Side-chain edits in a minibinder against a bacterial DUF1330 protein

The starting design is a 75-residue helical minibinder that lays its second and third helices against a helical face of a bacterial DUF1330 domain-containing protein. All structures and binding effects here are computed, not measured.

Target sequence: MAKGYWIGRVDVIDLEKYQTYVAANAAPFKEYGARFLVRGGEFEIGEGDARSRNVVIEFPSYDKALACYRSAGYQAAKALRDGASVADIIVIGGYDGAQPGD

Starting binder: SLEEEMEKLLEELSKEAKKKDFDAEKNRKIVGSKILGVLKKLKKEGYSLEDILEAMAKMFEKLIKAIKEAEEERR

Backbone model:
Amino acid sequence: MAKGYWIGRVDVIDLEKYQTYVAANAAPFKEYGARFLVRGGEFEIGEGDARSRNVVIEFPSYDKALACYRSAGYQAAKALRDGASVADIIVIGGYDGAQPGD
Amino acid sequence: SLEEEMEKLLEELSKEAKKKDFDAEKNRKIVGSKILGVLKKLKKEGYSLEDILEAMAKMFEKLIKAIKEAEEERR
């Protein structure tokens, strides 16, 4: 079964306020089986524009990833970062098909 | 102590979560201000940020559990 993902690109404006959101989001992430693959790691811009903090979160399935985002717990946490960041977040399905090196 | 402050915050936020008023946008601002205020207070008292955020994460986990239990009891 294909996994589900969040891809998030973030600029943090108010660090202390953003940190309260980070504390609050741990519970819904744990509940829905989230696993960080990328969490603010080193990056280089290969092409185009980028934000300064990038995350990739893996979930057991697309439905779990979507349910986490829509959950009351996550939405309550998200409210804590109102005005503290600018973010682009998508929830996206993983790919289980053939790879080029196959 | 860190634990005592988190228990107080949990109690306050549980009361806020049980209110059926009211402008949700204003409630979110009030809740956000309380949480940020506690973070700033504990930093000033000398607790490490790592310890504060870990304690807050546990507090939020308890809060979500309490809200879910309250909702189940109303069914």

On binder helix 2, Arg28 rests on target Ala79 and Ile35 on target Thr20 and Leu80. Leu36, Leu39 and Lys40 gather around target Glu16, which forms a salt bridge with binder Lys43. On helix 3, Leu49, Leu53, Ala57 and Phe60 cover target Gln19, Ala23, Ala24 and Leu80, while Glu61 and Lys68 pair with target Lys30 and Glu31. Each round edits the best design so far, which I call the template. Residues belong to the binder unless marked as the target's.

Round 1 changes Leu36 to Asn. According to the prediction, this variant binds worse than the template. The leucine lies against target Glu16, whereas the asparagine variant cannot be placed reliably on the target. A short polar amide probably offers too little nonpolar surface here.

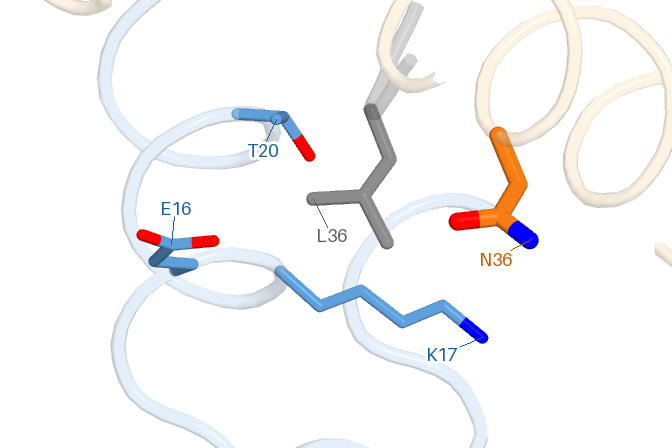
Leu36 to Asn, with the old side chain in gray, the new one in orange, and target Glu16, Lys17 and Thr20 in blue. Throughout, dashed lines are the polar contacts of just the one model drawn; the text goes by what most predictions agree on, which may be fewer bonds.

Round 2 tries Leu36 to Ile, which appears to impair predicted binding severely. Again no dependable bound arrangement emerges. Isoleucine is about as hydrophobic as leucine, so shape seems to matter too, and branching next to the backbone may fit this helical position poorly. Leu36 stays.

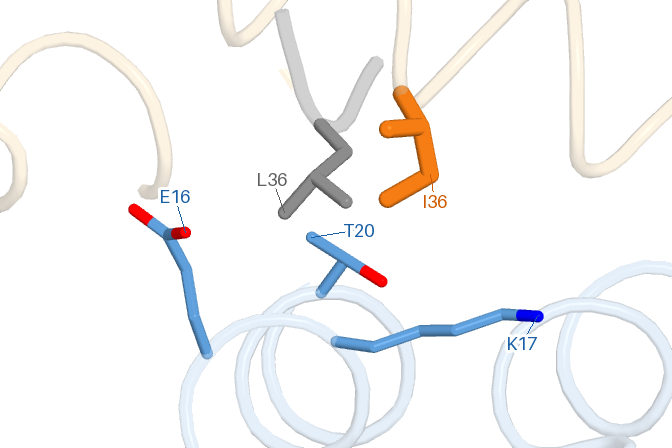
Leu36 to Ile, shown with target Glu16, Lys17 and Thr20.

If you change Asn27 to Phe, as round 3 does, predicted binding goes up. The asparagine, on helix 2, has no lasting partner, while the ring grazes target Ala76. Other contacts shift: Arg28 moves from target Ala79 to Gln75, and Lys43 and Leu49 replace Leu36 and Lys40 in packing against target Glu16. The gain may owe as much to this resettling as to the ring's light touch. Phe27 joins the template.

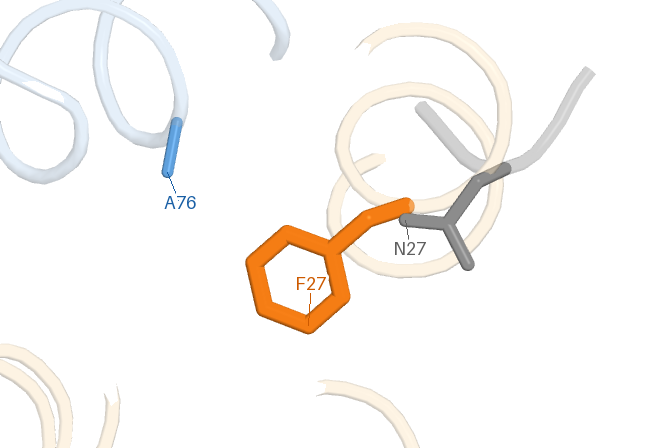
Asn27 to Phe beside target Ala76, with the old binder laid onto the new pose.

Round 4 combines Gly32 to Ala with Ile64 to Gln, and the variant beats the template on predicted affinity. Gly32 only skims target Leu80, whereas alanine sets a methyl group against target Ala79 and generally suits a helix better. On helix 3, Gln64 keeps isoleucine's contacts with target Ala27 and Pro28, leaves target Gly73, and hydrogen-bonds to target Glu31 and the backbone of target Ala27. Either edit could be responsible, and both carry forward.

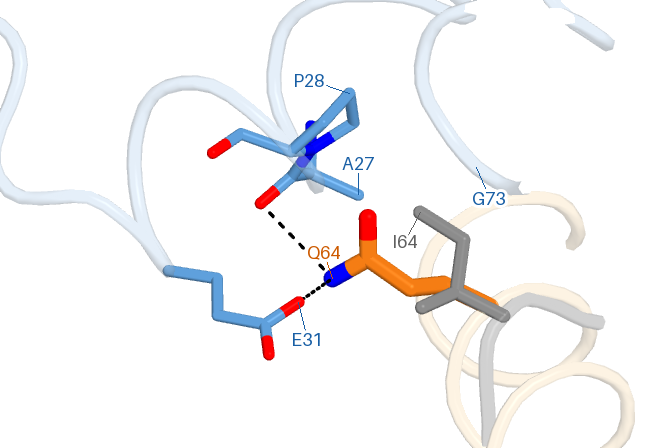
Ile64 to Gln among target Ala27, Pro28, Glu31 and Gly73.

Round 5 makes Ile35 to Val and Leu39 to Ala, and the prediction has this variant binding better than the template. Val35 keeps target Leu80 but gives up target Thr20, and Ala39 no longer reaches target Glu16. Meanwhile Leu36 settles onto target Thr20 and Leu80 and Val31 meets target Ala76, though Gln64 loses its backbone hydrogen bond. Smaller side chains may let helix 2 seat more snugly. Both edits are kept.

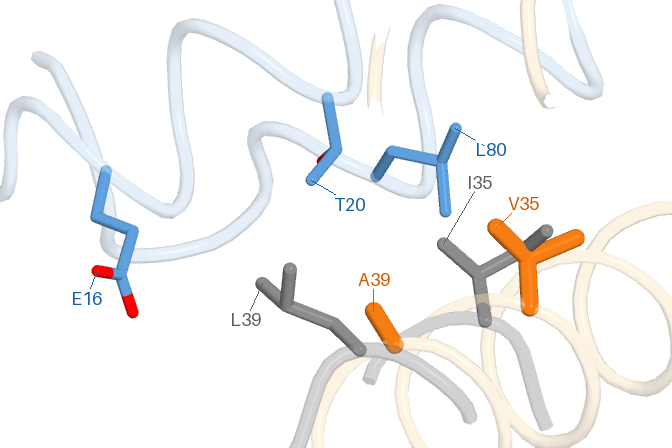
Ile35 to Val and Leu39 to Ala, with target Glu16, Thr20 and Leu80.

In round 6, Ala66 to Ile appears to have no real effect on computed binding. Neither side chain at this helix 3 position engages the target, so the extra bulk presumably has nothing to cover. Phe27 sits more firmly on target Ala76, without evident benefit, and the template keeps Ala66.

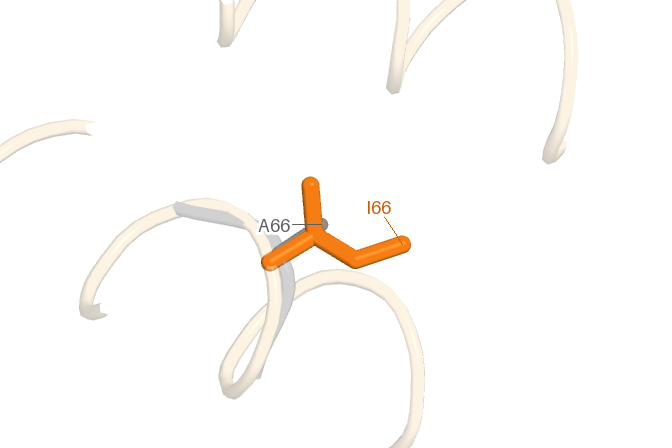
Ala66 to Ile, with no target residue near enough to draw.

Make Leu49 to Glu and Gln64 to Phe together, as in round 7, and modelled binding goes down. Leu49 leans on target Glu16, so glutamate there brings like charges together. Phe64 adds contact with target Gly73 but cannot hydrogen-bond to target Glu31. Leu53 also loses target Ala23, and Met56 loses target Thr20. Repulsion and ring bulk are both plausible causes, and neither edit is kept.

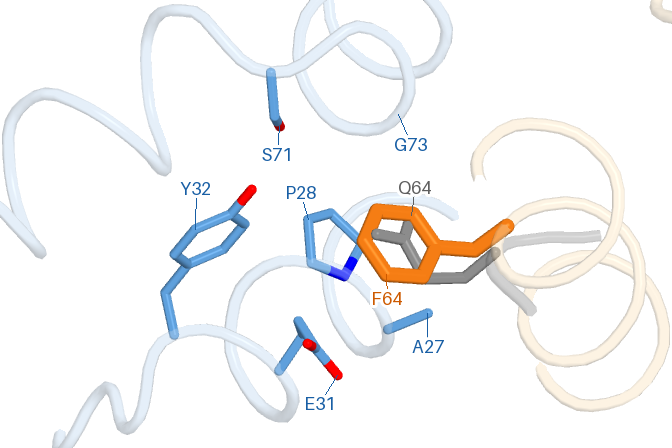
Gln64 to Phe, with target residues including Ala27, Pro28, Glu31 and Gly73.

In round 8, the Gln64 to Val variant ties with the template on predicted affinity. Valine only brushes target Ala27, Pro28, Glu31 and Gly73, and Arg28 slips off target Ala76. The hydrogen bond to target Glu31 disappears at no clear cost, which suggests it contributes little. Gln64 remains.

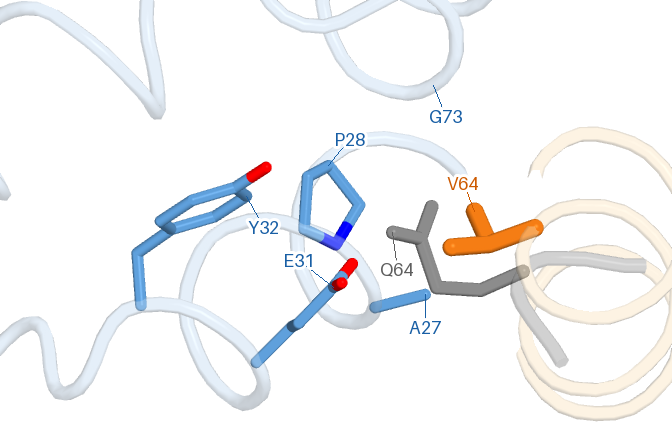
Gln64 to Val, facing target Ala27, Pro28, Glu31, Tyr32 and Gly73.

Round 9 pairs Leu53 to Val with Phe60 to Val. According to the prediction, the variant binds far worse than the template. Leu53 spans target Gln19, Thr20 and Ala23, and Phe60 bridges target Ala24 and Leu80. With the valines, the binder finds no convincing placement. Shortening both likely hollows out the middle of the interface, though their shares cannot be separated. Both edits are dropped.

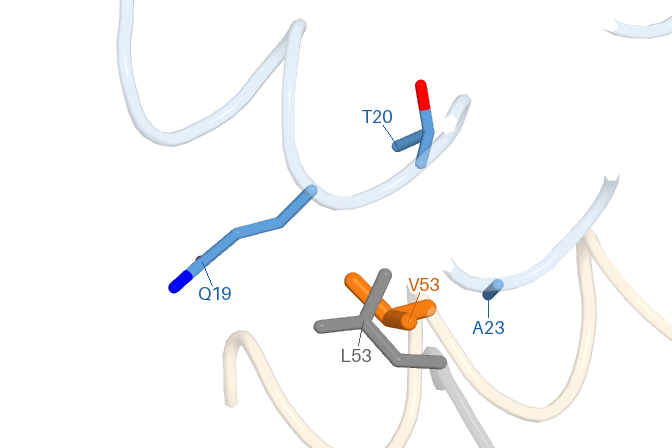
Leu53 to Val, opposite target Gln19, Thr20 and Ala23.

Round 10 brings Lys43 to Val and Ala57 to Arg, which together appear to impair predicted binding. Valine forfeits the salt bridge to target Glu16. Ala57 fits against target Ala23, whereas arginine only skims target Ala23 and Ala26, and Leu53 loses target Ala23 as well. A long charged chain may suit this alanine patch poorly, but the edits are not tested separately. The template stands.

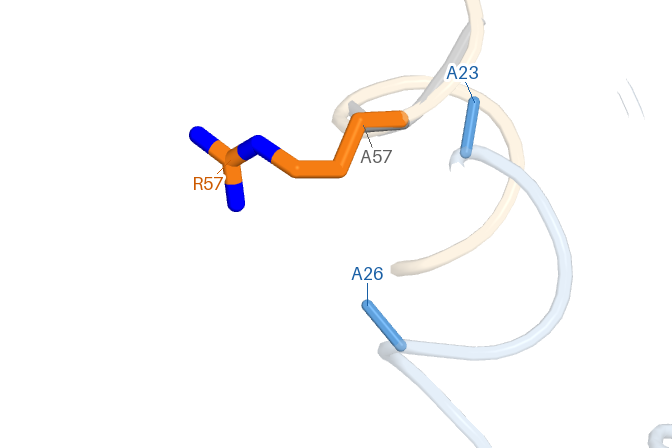
Ala57 to Arg near target Ala23 and Ala26.

If you change Arg28 to Ala, as in round 11, expected binding goes up. Arginine lies across target Gln75 and Ala76, and alanine retains only the latter. In exchange, loop residue Phe22 reaches target Ala72, Phe27 settles on target Ala76, and Ala32 adds target Leu80. Removing the long chain seems to let its neighbors close onto this nonpolar surface. Ala28 enters the template.

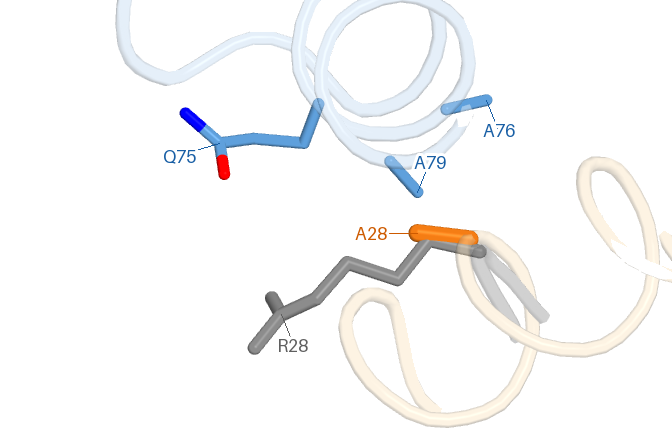
Arg28 to Ala, alongside target Gln75, Ala76 and Ala79.

Round 12 tests Lys68 to Asn, and the variant draws level with the template on computed affinity. Near the end of helix 3, a hydrogen bond replaces the salt bridge to target Glu31, while Gln64 loses touch with target Pro28. A neutral polar partner apparently serves this glutamate about as well. Lys68 is retained.

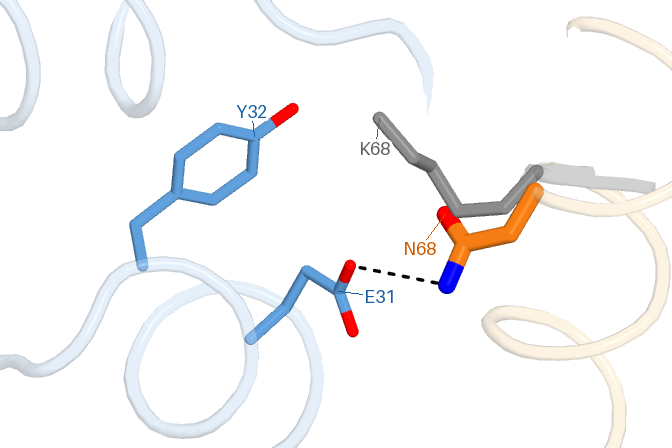
Lys68 to Asn, with target Glu31 and Tyr32.

Round 13 changes Ala57 to Ser, and the variant is predicted to bind much like the template. Serine touches target Ala23 more lightly than alanine does, and Leu53 loses that same residue. Serine is probably small enough to be tolerated, but the template keeps alanine.

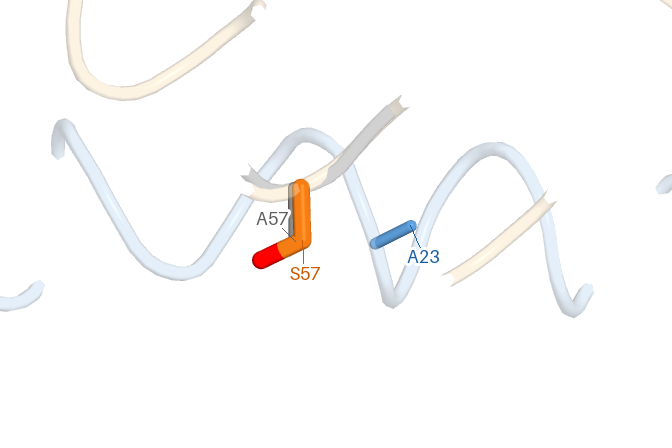
Ala57 to Ser next to target Ala23.

In round 14, Gln64 to Phe on its own appears to weaken modelled binding. The ring keeps glutamine's contacts with target Ala27, Pro28 and Glu31 and adds target Gly73, while Leu53 comes off target Ala23. That last change is harmless in round 13, so the contacts leave the result partly unexplained. Since valine is tolerated here, the ring may simply be too large. Gln64 stays.

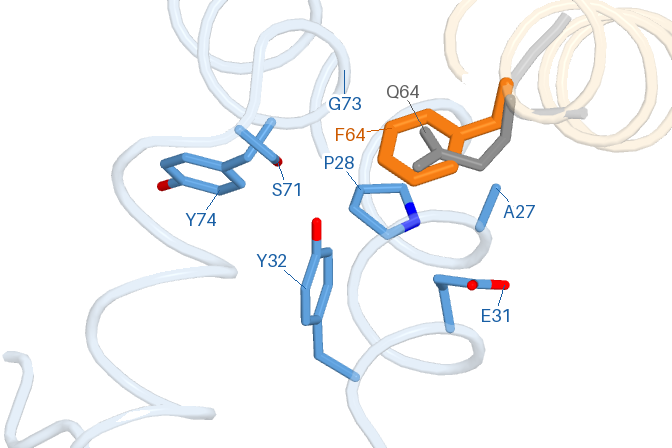
Gln64 to Phe, amid target residues including Ala27, Pro28, Glu31, Gly73 and Tyr74.

Make Phe22 to Ser and Glu61 to Asn, as round 15 does, and predicted binding falls. Serine gives up the loop's hold on target Ala72, whereas position 61 just grazes target Ala27 before and after. Ile67 picks up target Ala72, and Lys68 packs less against target Glu31. The missing ring is the more visible loss, although removing the charge at 61 could also count. Neither edit carries forward.

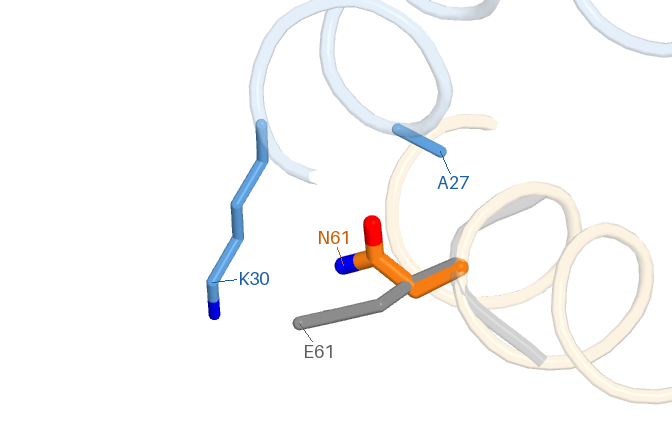
Glu61 to Asn, shown with target Ala27 and Lys30.

Round 16 combines Ile67 to Ser with Lys68 to Arg, and the variant loses to the template on predicted affinity. Serine drops isoleucine's light contact with target Ala72 and Gly73. Arginine keeps the salt bridge to target Glu31 and hydrogen-bonds to target Tyr32, but lacks lysine's packing, and Leu53 loses target Ala23. Lost nonpolar contact may outweigh the added hydrogen bond. The pair is set aside.

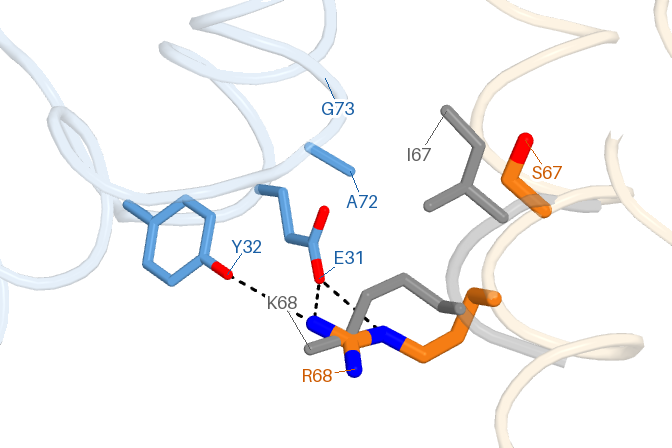
Lys68 to Arg and Ile67 to Ser, with target Glu31, Tyr32, Ala72 and Gly73.

Round 17 changes Leu53 to Met, and by the prediction it binds worse than the template. Methionine meets the same target residues, Gln19, Thr20 and Ala23, but neighboring Met56 loses target Thr20. Perhaps the more flexible chain fills this spot less neatly and disturbs its neighbor. Leu53 remains.

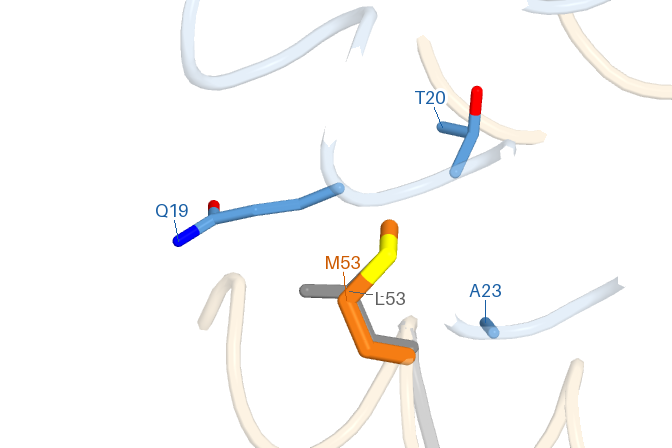
Leu53 to Met, against target Gln19, Thr20 and Ala23.

In round 18, Lys43 to Tyr appears to leave predicted binding about where it is. Lysine both lies against target Glu16 and pairs with its charge, while tyrosine makes only glancing contact. The salt bridge therefore looks dispensable, as ion pairs at the rim of an interface often are. The edit is not adopted.

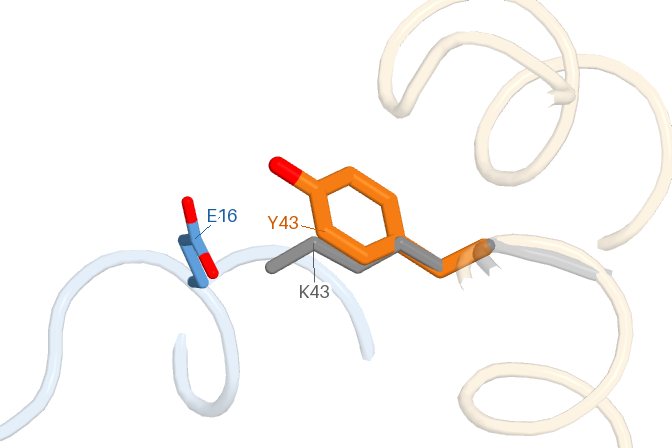
Lys43 to Tyr beside target Glu16.

The best design overall is the template from round 11, carrying Asn27 to Phe, Arg28 to Ala, Gly32 to Ala, Ile35 to Val, Leu39 to Ala and Ile64 to Gln. It is predicted to bind far better than the start, and its interface is modelled with confidence.

Final binder: SLEEEMEKLLEELSKEAKKKDFDAEKFAKIVASKVLGVAKKLKKEGYSLEDILEAMAKMFEKLQKAIKEAEEERR

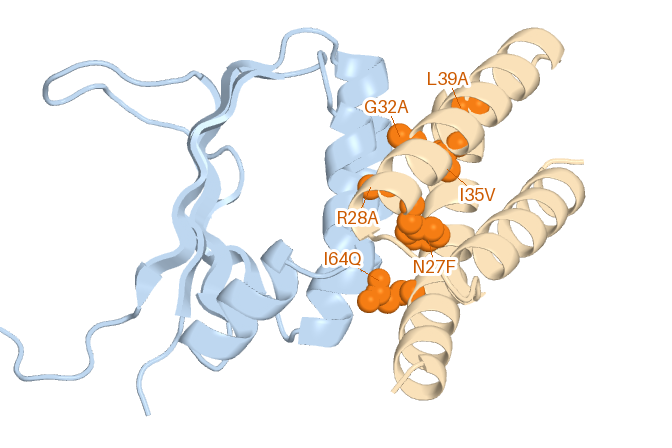
The whole final complex, with the target in pale blue, the binder in pale orange, and side chains that differ from the start as orange spheres.

For this target, the predictions favor close nonpolar packing on an alanine-rich helical face. In the middle, they favor Leu36 over target Lys17, Thr20 and Leu80, Leu53 and Met56 around target Thr20, and Phe60 between target Ala24 and Leu80. Shape seems important, since even isoleucine at 36 or methionine at 53 fares worse. Along target Ala72, Ala76, Ala79 and Leu80, they favor aromatic rings at 22 and 27 beside compact side chains at 28, 31, 32 and 35.

The polar edges are more forgiving: lysine or tyrosine serves at 43 near target Glu16, and glutamine or valine at 64 and lysine or asparagine at 68 serve near target Glu31. Position 57 accepts alanine or serine. The predictions argue against asparagine at 36, arginine at 28, phenylalanine at 64, and shrinking 53 and 60 together. On the weaker evidence of paired edits, they also discourage an acid at 49, a long charged chain at 57, and serine in place of the hydrophobic residues at 22 and 67.